The target is a DUF4232 domain-containing protein from Streptomyces.

Target sequence: MAAALATAGIAWGATAATATAAPAGPRTCALDDLYVSMGHKEGAAGSLYWSVVFTNTSSTKCALRGYPGVSAVDTAHHQIGPAATHSGSPYSTVTLTPAHTATAVLRTTNGPIGGPCQRTASYLRVYPPASHTAVLVPAPWKTCSNTFRTGPVNTEGTI

Starting minibinder: QEEEKERREAMKLIKKLLRVFKKKKIKVKRIRIRGRGFMILFKDRDEAVALVNIKVLKEFIKEVE

Here is the predicted structure of the unmutated complex.
Amino acid sequence: MAAALATAGIAWGATAATATAAPAGPRTCALDDLYVSMGHKEGAAGSLYWSVVFTNTSSTKCALRGYPGVSAVDTAHHQIGPAATHSGSPYSTVTLTPAHTATAVLRTTNGPIGGPCQRTASYLRVYPPASHTAVLVPAPWKTCSNTFRTGPVNTEGTI
Amino acid sequence: QEEEKERREAMKLIKKLLRVFKKKKIKVKRIRIRGRGFMILFKDRDEAVALVNIKVLKEFIKEVE
Repeated sequence: MAAALATAGIAWGATAATATAAPAGPRTCALDDLYVSMGHKEGAAGSLYWSVVFTNTSSTKCALRGYPGVSAVDTAHHQIGPAATHSGSPYSTVTLTPAHTATAVLRTTNGPIGGPCQRTASYLRVYPPASHTAVLVPAPWKTCSNTFRTGPVNTEGTI
Repeated sequence: QEEEKERREAMKLIKKLLRVFKKKKIKVKRIRIRGRGFMILFKDRDEAVALVNIKVLKEFIKEVE
């Protein structure tokens, strides 16, 4: 009767409603999507800051979220001192379109002001956030005063 | 013209590096060229090497020879 006719209309509408999954956000940048390099270097208030730059060199957008893993290594790839600790700053997802960049800022002291310096590294070993594969980036990094910090990946140049 | 000469020199150096790797039985998965830089990915390692320009590439070749 009238209620049955309403169900016929509902069946019509129900057959038109094919649910599609919501689009997933951009995929995580793999090391293969990235070029990793050293960027801006600056001394301030007894600290030495040096940025690691992540460039999306793939043809599609991808995202980075969180802290990279960073350690200092010599030419034989032996680690010099402890790996960088996190700065503790909050982070958000950074979406990189092709050719765009984000940074993670590294910090140590500018000389042995709070304790001795380690010997100078030949490379920084960098794991992009969420990566199990590292890249060795040539850099004469020297950790001083038992201080080796990395900020999260961001676009503002903050640590 | 200068960019073309730099590209030809880079390709010569990459060919030399590949010969060194073959001689030392180092297996390369891929070499990516991005701008003036090079990223070398290896088959048997969970590490890559980023070489930012021709100068660094020359130094790396000497290191691995």

All structures and outcomes here are predictions from a structural model, plausible but untested by experiment.

Problem: Arg34 lies on the first strand of the starting binder, which has no reliable placement on the target. What does Arg34Ile do?

Solution: Predicted affinity rises sharply, and this variant becomes the running best. Ile34 rests against target Tyr35 and Thr57. A compact hydrophobic side chain probably suits the tyrosine ring and threonine methyl better than a long, charged one.

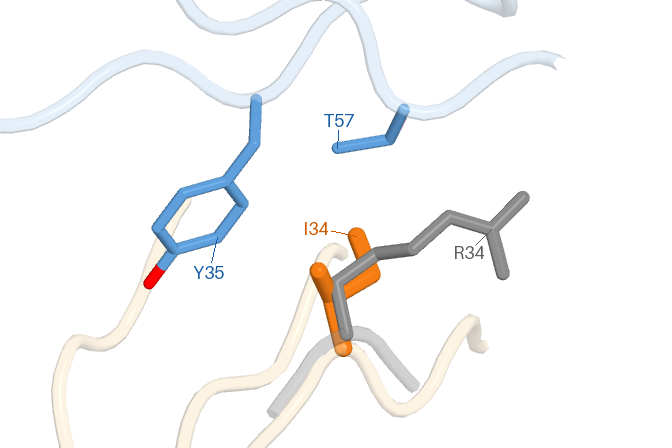
Arg34Ile beside target Tyr35 and Thr57, with the old side chain gray, the new one orange and target residues blue. Throughout, dashed lines are the polar contacts of just the one model drawn; the text follows the consensus of the predictions, so the two can differ.

Problem: Glu47, on the binder's third strand, forms a salt bridge with target Arg125 and lies against target Leu136. How does Glu47Asp fare?

Solution: The variant is predicted to bind far more weakly, and its placement becomes uncertain. Aspartate keeps the charge but is one carbon shorter, so reach seems to matter here.

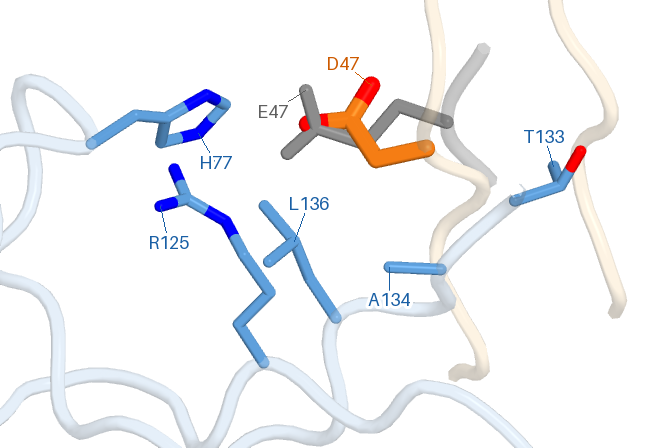
Glu47Asp with target His77, Arg125, Thr133, Ala134 and Leu136.

Problem: Binder Ala48, on the third strand, makes backbone hydrogen bonds with target Ala134 and Leu136 and touches Val135 between them. What follows from Ala48Thr?

Solution: Predicted affinity falls steeply, and no dependable complex emerges. Threonine branches close to the backbone and may crowd the spot where binder and target strands pair.

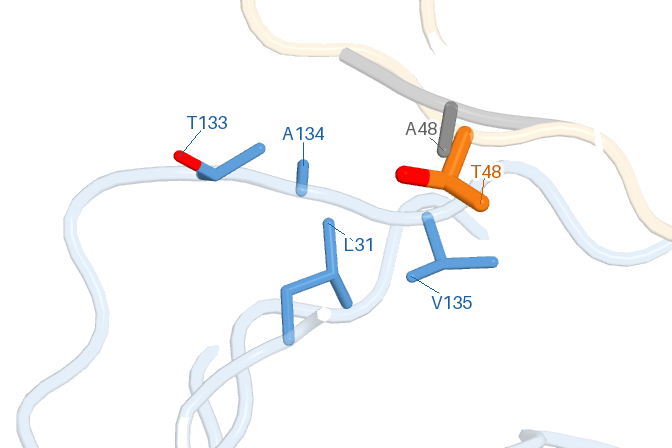
Ala48Thr, overlaid on the earlier design's pose, with target Leu31, Thr133, Ala134 and Val135.

Problem: Glu63, in the binder's second helix, contacts target Thr75 and Tyr123 and hydrogen-bonds to that tyrosine. What happens with Glu63Met?

Solution: This is expected to be a much weaker binder, with no settled position on the target. Methionine has similar length but accepts hydrogen bonds poorly, which suggests that the polar tip matters.

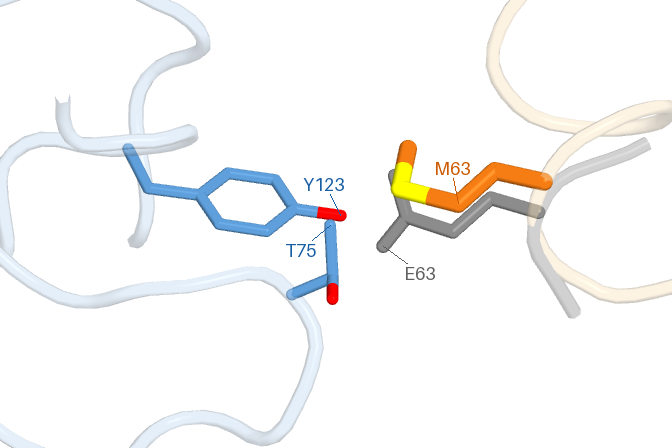
Glu63Met near target Thr75 and Tyr123.

Problem: What does Glu63Ile do at the same binder position, where glutamate meets target Thr75 and Tyr123?

Solution: Predicted affinity falls a long way, and the binding arrangement is unclear. Isoleucine's side chain cannot hydrogen-bond to the tyrosine, and its branched shape may also suit the helix less well.

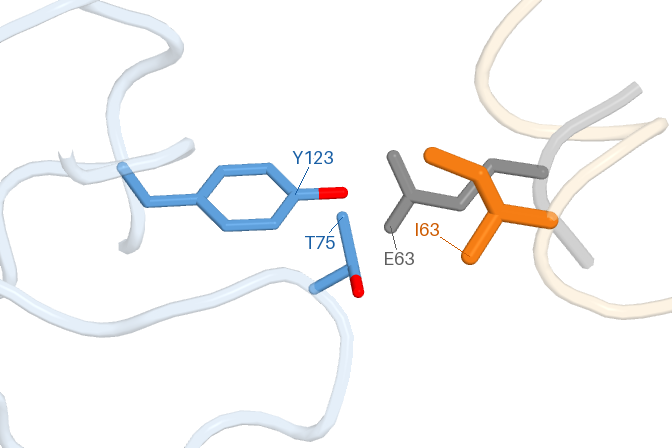
Glu63Ile near target Thr75 and Tyr123.

Problem: Binder Ile34 sits against target Tyr35 and Thr57, while Phe38, on the binder's second strand, only grazes that tyrosine. What is the effect of Ile34Thr + Phe38Asp?

Solution: The double mutant is predicted to bind much more weakly and cannot be placed reliably. Both mutations remove hydrophobic surface near target Tyr35, a plausible cause, but this step cannot separate their effects.

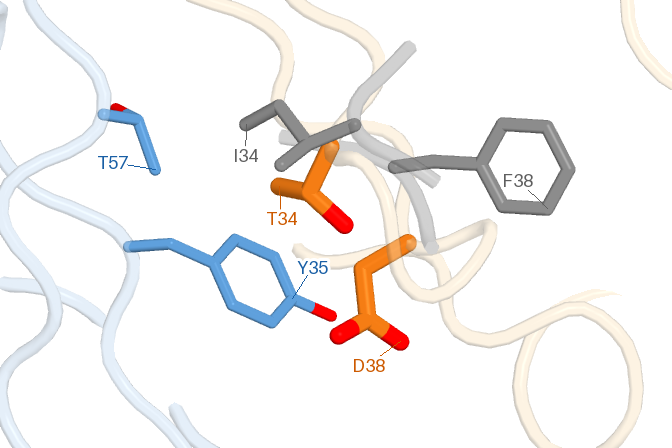
Ile34Thr + Phe38Asp, overlaid on the earlier design's pose, with target Tyr35 and Thr57.

Problem: Binder Glu63 reaches from its helix to target Thr75 and Tyr123. How does the design respond to Glu63Ala?

Solution: A far weaker binder is expected, and its contacts are uncertain. Alanine is comfortable in helices, so the loss more likely reflects glutamate's missing interactions than a disturbed helix.

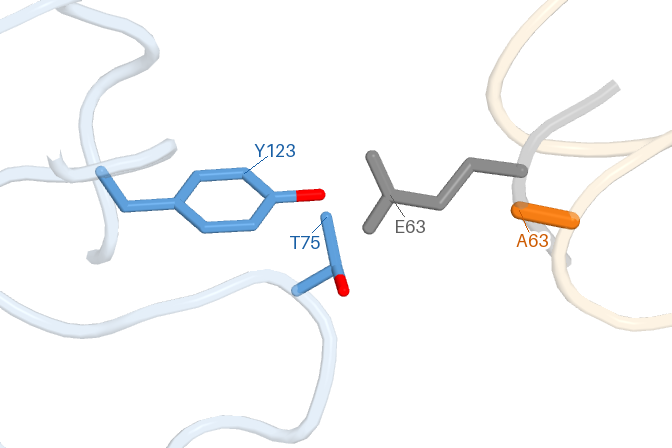
Glu63Ala near target Thr75 and Tyr123.

Problem: Binder Ala48 pairs with the backbone of target Ala134 and Leu136 and rests on target Val135. What does Ala48Ile bring?

Solution: Predicted affinity falls heavily, leaving no trustworthy placement. Since hydrophobic isoleucine fares like polar threonine, the likely trouble is their shared branching and added bulk.

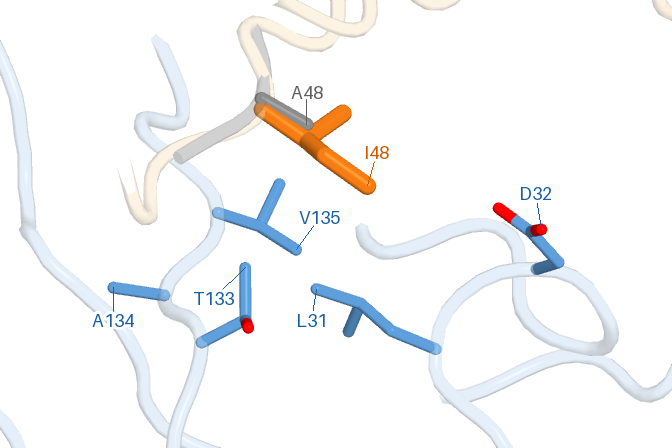
Ala48Ile with target Leu31, Asp32, Thr133, Ala134 and Val135.

Problem: Met39, on the binder's second strand, nestles against target Tyr35 and Val135. What comes of Met39Tyr?

Solution: The design is predicted to bind far more weakly. Tyr39 keeps both contacts, adds one with target Leu34 and hydrogen-bonds to its backbone. However, binder Leu51 loses its hydrogen bond to target Tyr35 and its contact with target Pro138. The rigid ring may gain locally by displacing the neighboring strand.

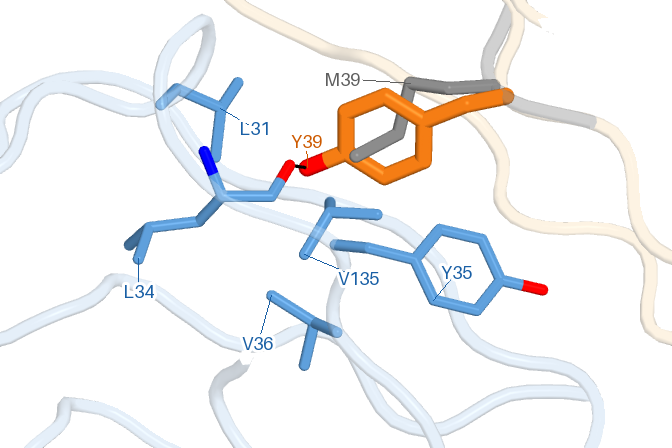
Met39Tyr among target Leu31, Leu34, Tyr35, Val36 and Val135.

Problem: Leu51, on the binder's third strand, leans on target Pro138 and hydrogen-bonds through its backbone to target Tyr35. How does Leu51Phe compare?

Solution: Predicted affinity falls sharply, and the complex is no longer well defined. Phenylalanine is also hydrophobic, but its larger, flat ring may not fit where leucine does.

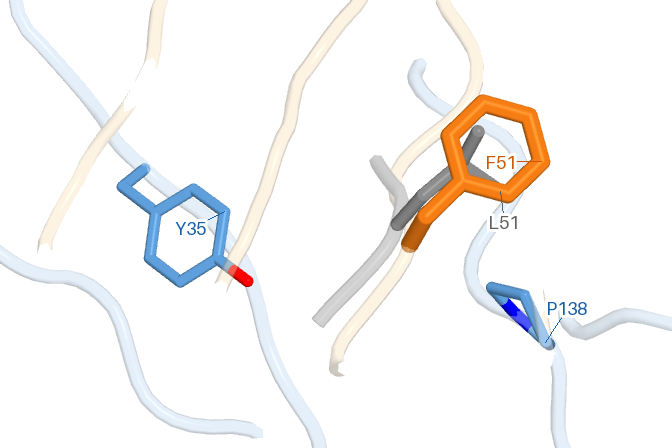
Leu51Phe with target Tyr35 and Pro138.

Problem: Binder Glu63 touches target Thr75 and both touches and hydrogen-bonds to target Tyr123. What does Glu63Asn change?

Solution: It is expected to give a much weaker binder. Asn63 only brushes Thr75 and loses Tyr123. Polarity alone appears insufficient, and all four replacements are consistent with a need for glutamate's length together with its carboxylate.

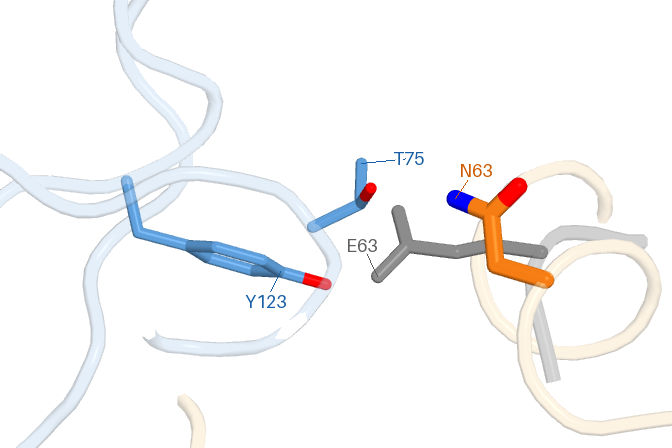
Glu63Asn near target Thr75 and Tyr123.

Problem: Binder Ala48 pairs with target Ala134 and Leu136 and touches Val135. Binder Ala50, on the same strand, pairs with target Leu136 and touches Tyr35. What results from Ala48Trp + Ala50Trp?

Solution: Predicted affinity falls greatly, with no credible docked arrangement. Two bulky rings probably keep the strands apart, although neither mutation can be blamed individually.

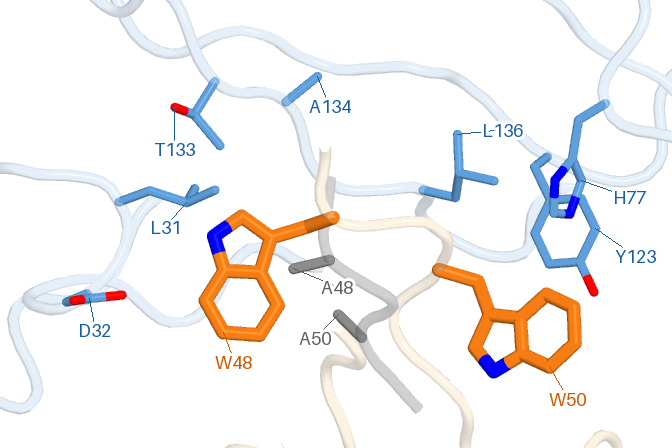
Ala48Trp + Ala50Trp with target residues including Leu31, Tyr123, Ala134 and Leu136.

Problem: Binder Ala50 meets target Tyr35 and shares backbone hydrogen bonding with target Leu136. What does Ala50Ile do?

Solution: The variant is predicted to bind much more weakly, and its position is unresolved. As at binder position 48, branching next to the backbone may obstruct strand pairing.

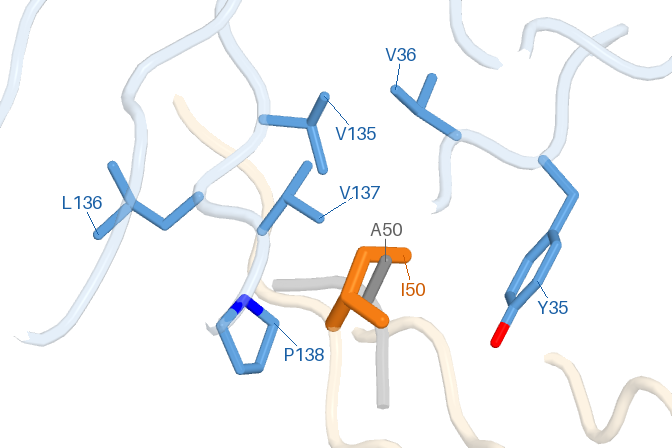
Ala50Ile with target Tyr35, Val36 and Val135 through Pro138.

Problem: Val52, in the loop after the binder's third strand, makes only glancing contact with target Tyr35. How does Val52Gln fare?

Solution: Predicted affinity rises greatly, and the mutation joins Arg34Ile in the running best. Gln52 merely skims target Tyr35 and Pro138, so its contacts here do not explain the gain. A flexible polar residue may simply suit this loop better.

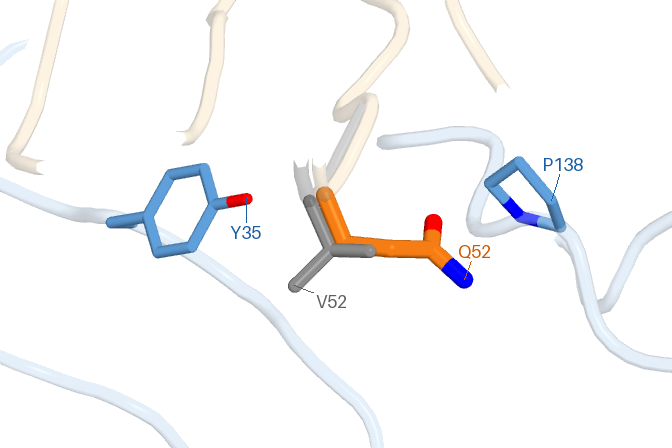
Val52Gln beside target Tyr35 and Pro138.

Problem: Binder Asp46, in a loop, makes a backbone hydrogen bond with target Ala134. Val56, in the binder's second helix, rests on target Pro138. What happens with Asp46Lys + Val56Gln?

Solution: This design is predicted to bind more tightly, and both mutations enter the running best. Lys46 loses the hydrogen bond and only grazes target Thr133 and Ala134, while Gln56 still meets Pro138. Elsewhere, binder Glu47, Ala50 and Gln52 gain packing against target Arg125, Tyr35 and Ser37, respectively, and binder Val49 loses contact with target Leu136. A small resettling of the interface may be responsible, but neither mutation can take the credit alone.

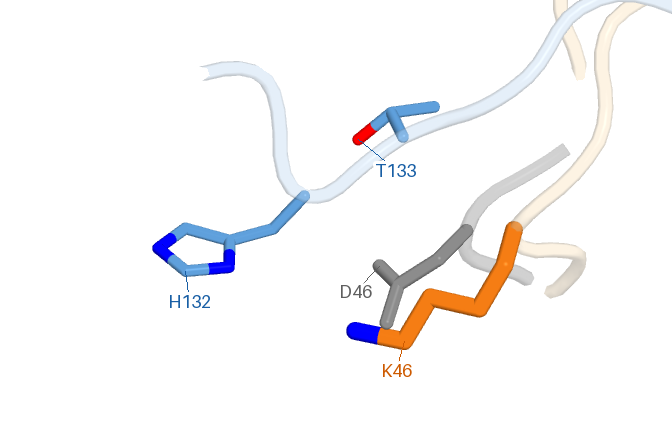
Asp46Lys near target His132 and Thr133.

Problem: Binder Ile34 lies against target Tyr35 and Thr57. What is the effect of Ile34Met?

Solution: Predicted affinity is about the same, so the running best keeps isoleucine. Met34 touches the same two residues, suggesting that this patch accepts hydrophobic side chains of different shapes.

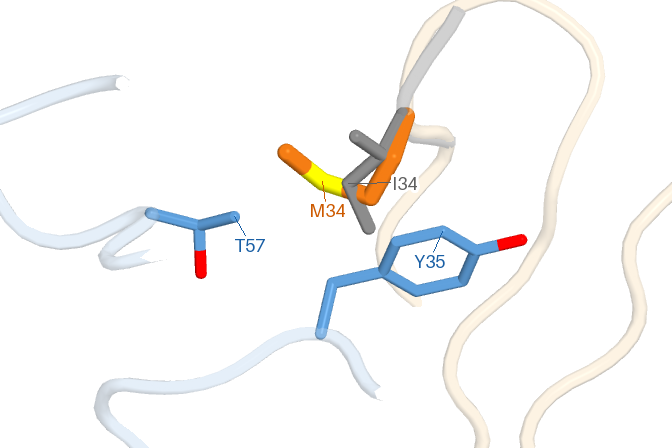
Ile34Met beside target Tyr35 and Thr57.

Problem: Binder Ala50 contacts target Tyr35 and pairs with the backbone of target Leu136. What follows from Ala50Asn?

Solution: The variant is expected to bind about equally well, and alanine stays. Asn50 keeps both interactions, adds contacts with target Val36 and Val135, and hydrogen-bonds to the Val36 backbone. Meanwhile, binder Arg30 loses its salt bridge with target Asp32, and binder Met39 parts from target Leu31 and Val135. Gains and losses may cancel. Asparagine branches farther from the backbone than isoleucine, which could explain why it fits, though the two are tested in different designs.

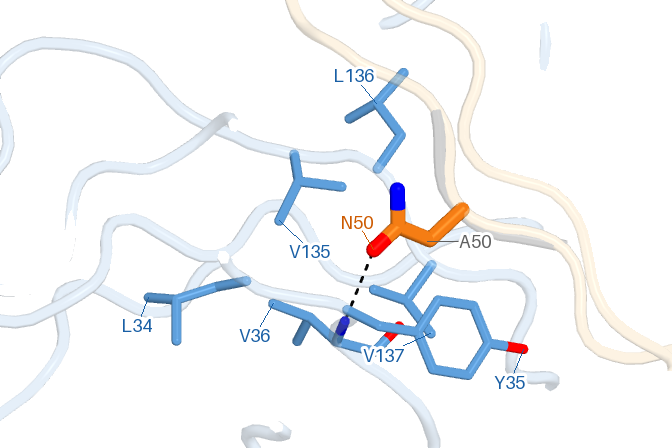
Ala50Asn with target Leu34 through Val36 and Val135 through Val137.

Problem: Arg30, on the binder's first strand, forms a salt bridge with target Asp32. How does Arg30Lys compare?

Solution: Predicted affinity holds steady, and the running best is unchanged. Lys30 makes the same salt bridge, so either positive side chain seems to serve.

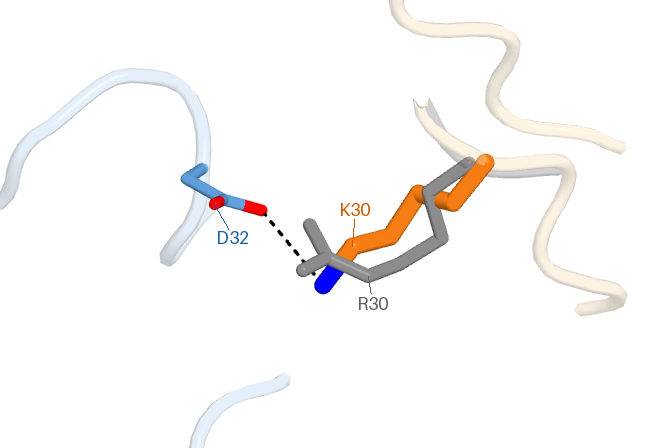
Arg30Lys beside target Asp32.

Problem: Binder Arg32, also on the first strand, hydrogen-bonds to target Thr57 and to the backbone of target Asp32. What does Arg32His do?

Solution: The design is predicted to bind about as tightly, and arginine is retained. His32 loses both hydrogen bonds and only lightly touches those residues. The bonds may add little because water can replace them.

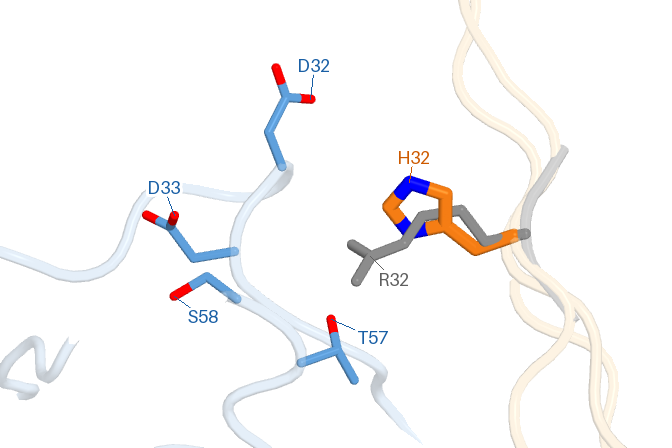
Arg32His with target Asp32, Asp33, Thr57 and Ser58.

The best design overall carries Arg34Ile + Asp46Lys + Val52Gln + Val56Gln. Its interface is confidently modelled, and it is predicted to bind far more tightly than the starting design.

Final sequence: QEEEKERREAMKLIKKLLRVFKKKKIKVKRIRIIGRGFMILFKDRKEAVALQNIKQLKEFIKEVE

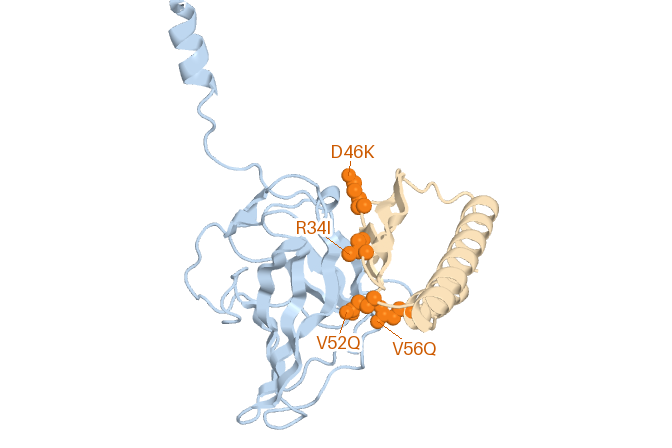
The final complex, with the target pale blue, the binder pale orange and side chains that differ from the start as orange spheres.

The predictions favor a binder whose third strand pairs with the backbone of target Ala134 and Leu136. That appears to call for alanine at binder position 48 and alanine or asparagine at 50. On either side, they favor binder Glu47, long enough to reach target Arg125, and binder Leu51 against target Pro138. In the second helix, binder Glu63 hydrogen-bonds to target Tyr123 and outperforms every replacement tried.

Around target Tyr35, the preferred binder side chains are hydrophobic: isoleucine or methionine at 34, and methionine at 39. Glutamine is favored at 52, where in the final design it touches target Ser37 and hydrogen-bonds to the backbone of target Met38. Binder Lys46 and Gln56 are supported only as a pair. Target Asp32 forms salt bridges with binder Lys29 and with either arginine or lysine at 30, while binder position 32 accepts arginine or histidine.

In the binder, the predictions argue against shortening either key glutamate, placing arginine at 34, combining polar replacements at 34 and 38, or introducing the aromatic rings tried at 39 and 51. They also disfavor crowding the paired strands at 48 and 50 with very large side chains or ones that branch next to the backbone.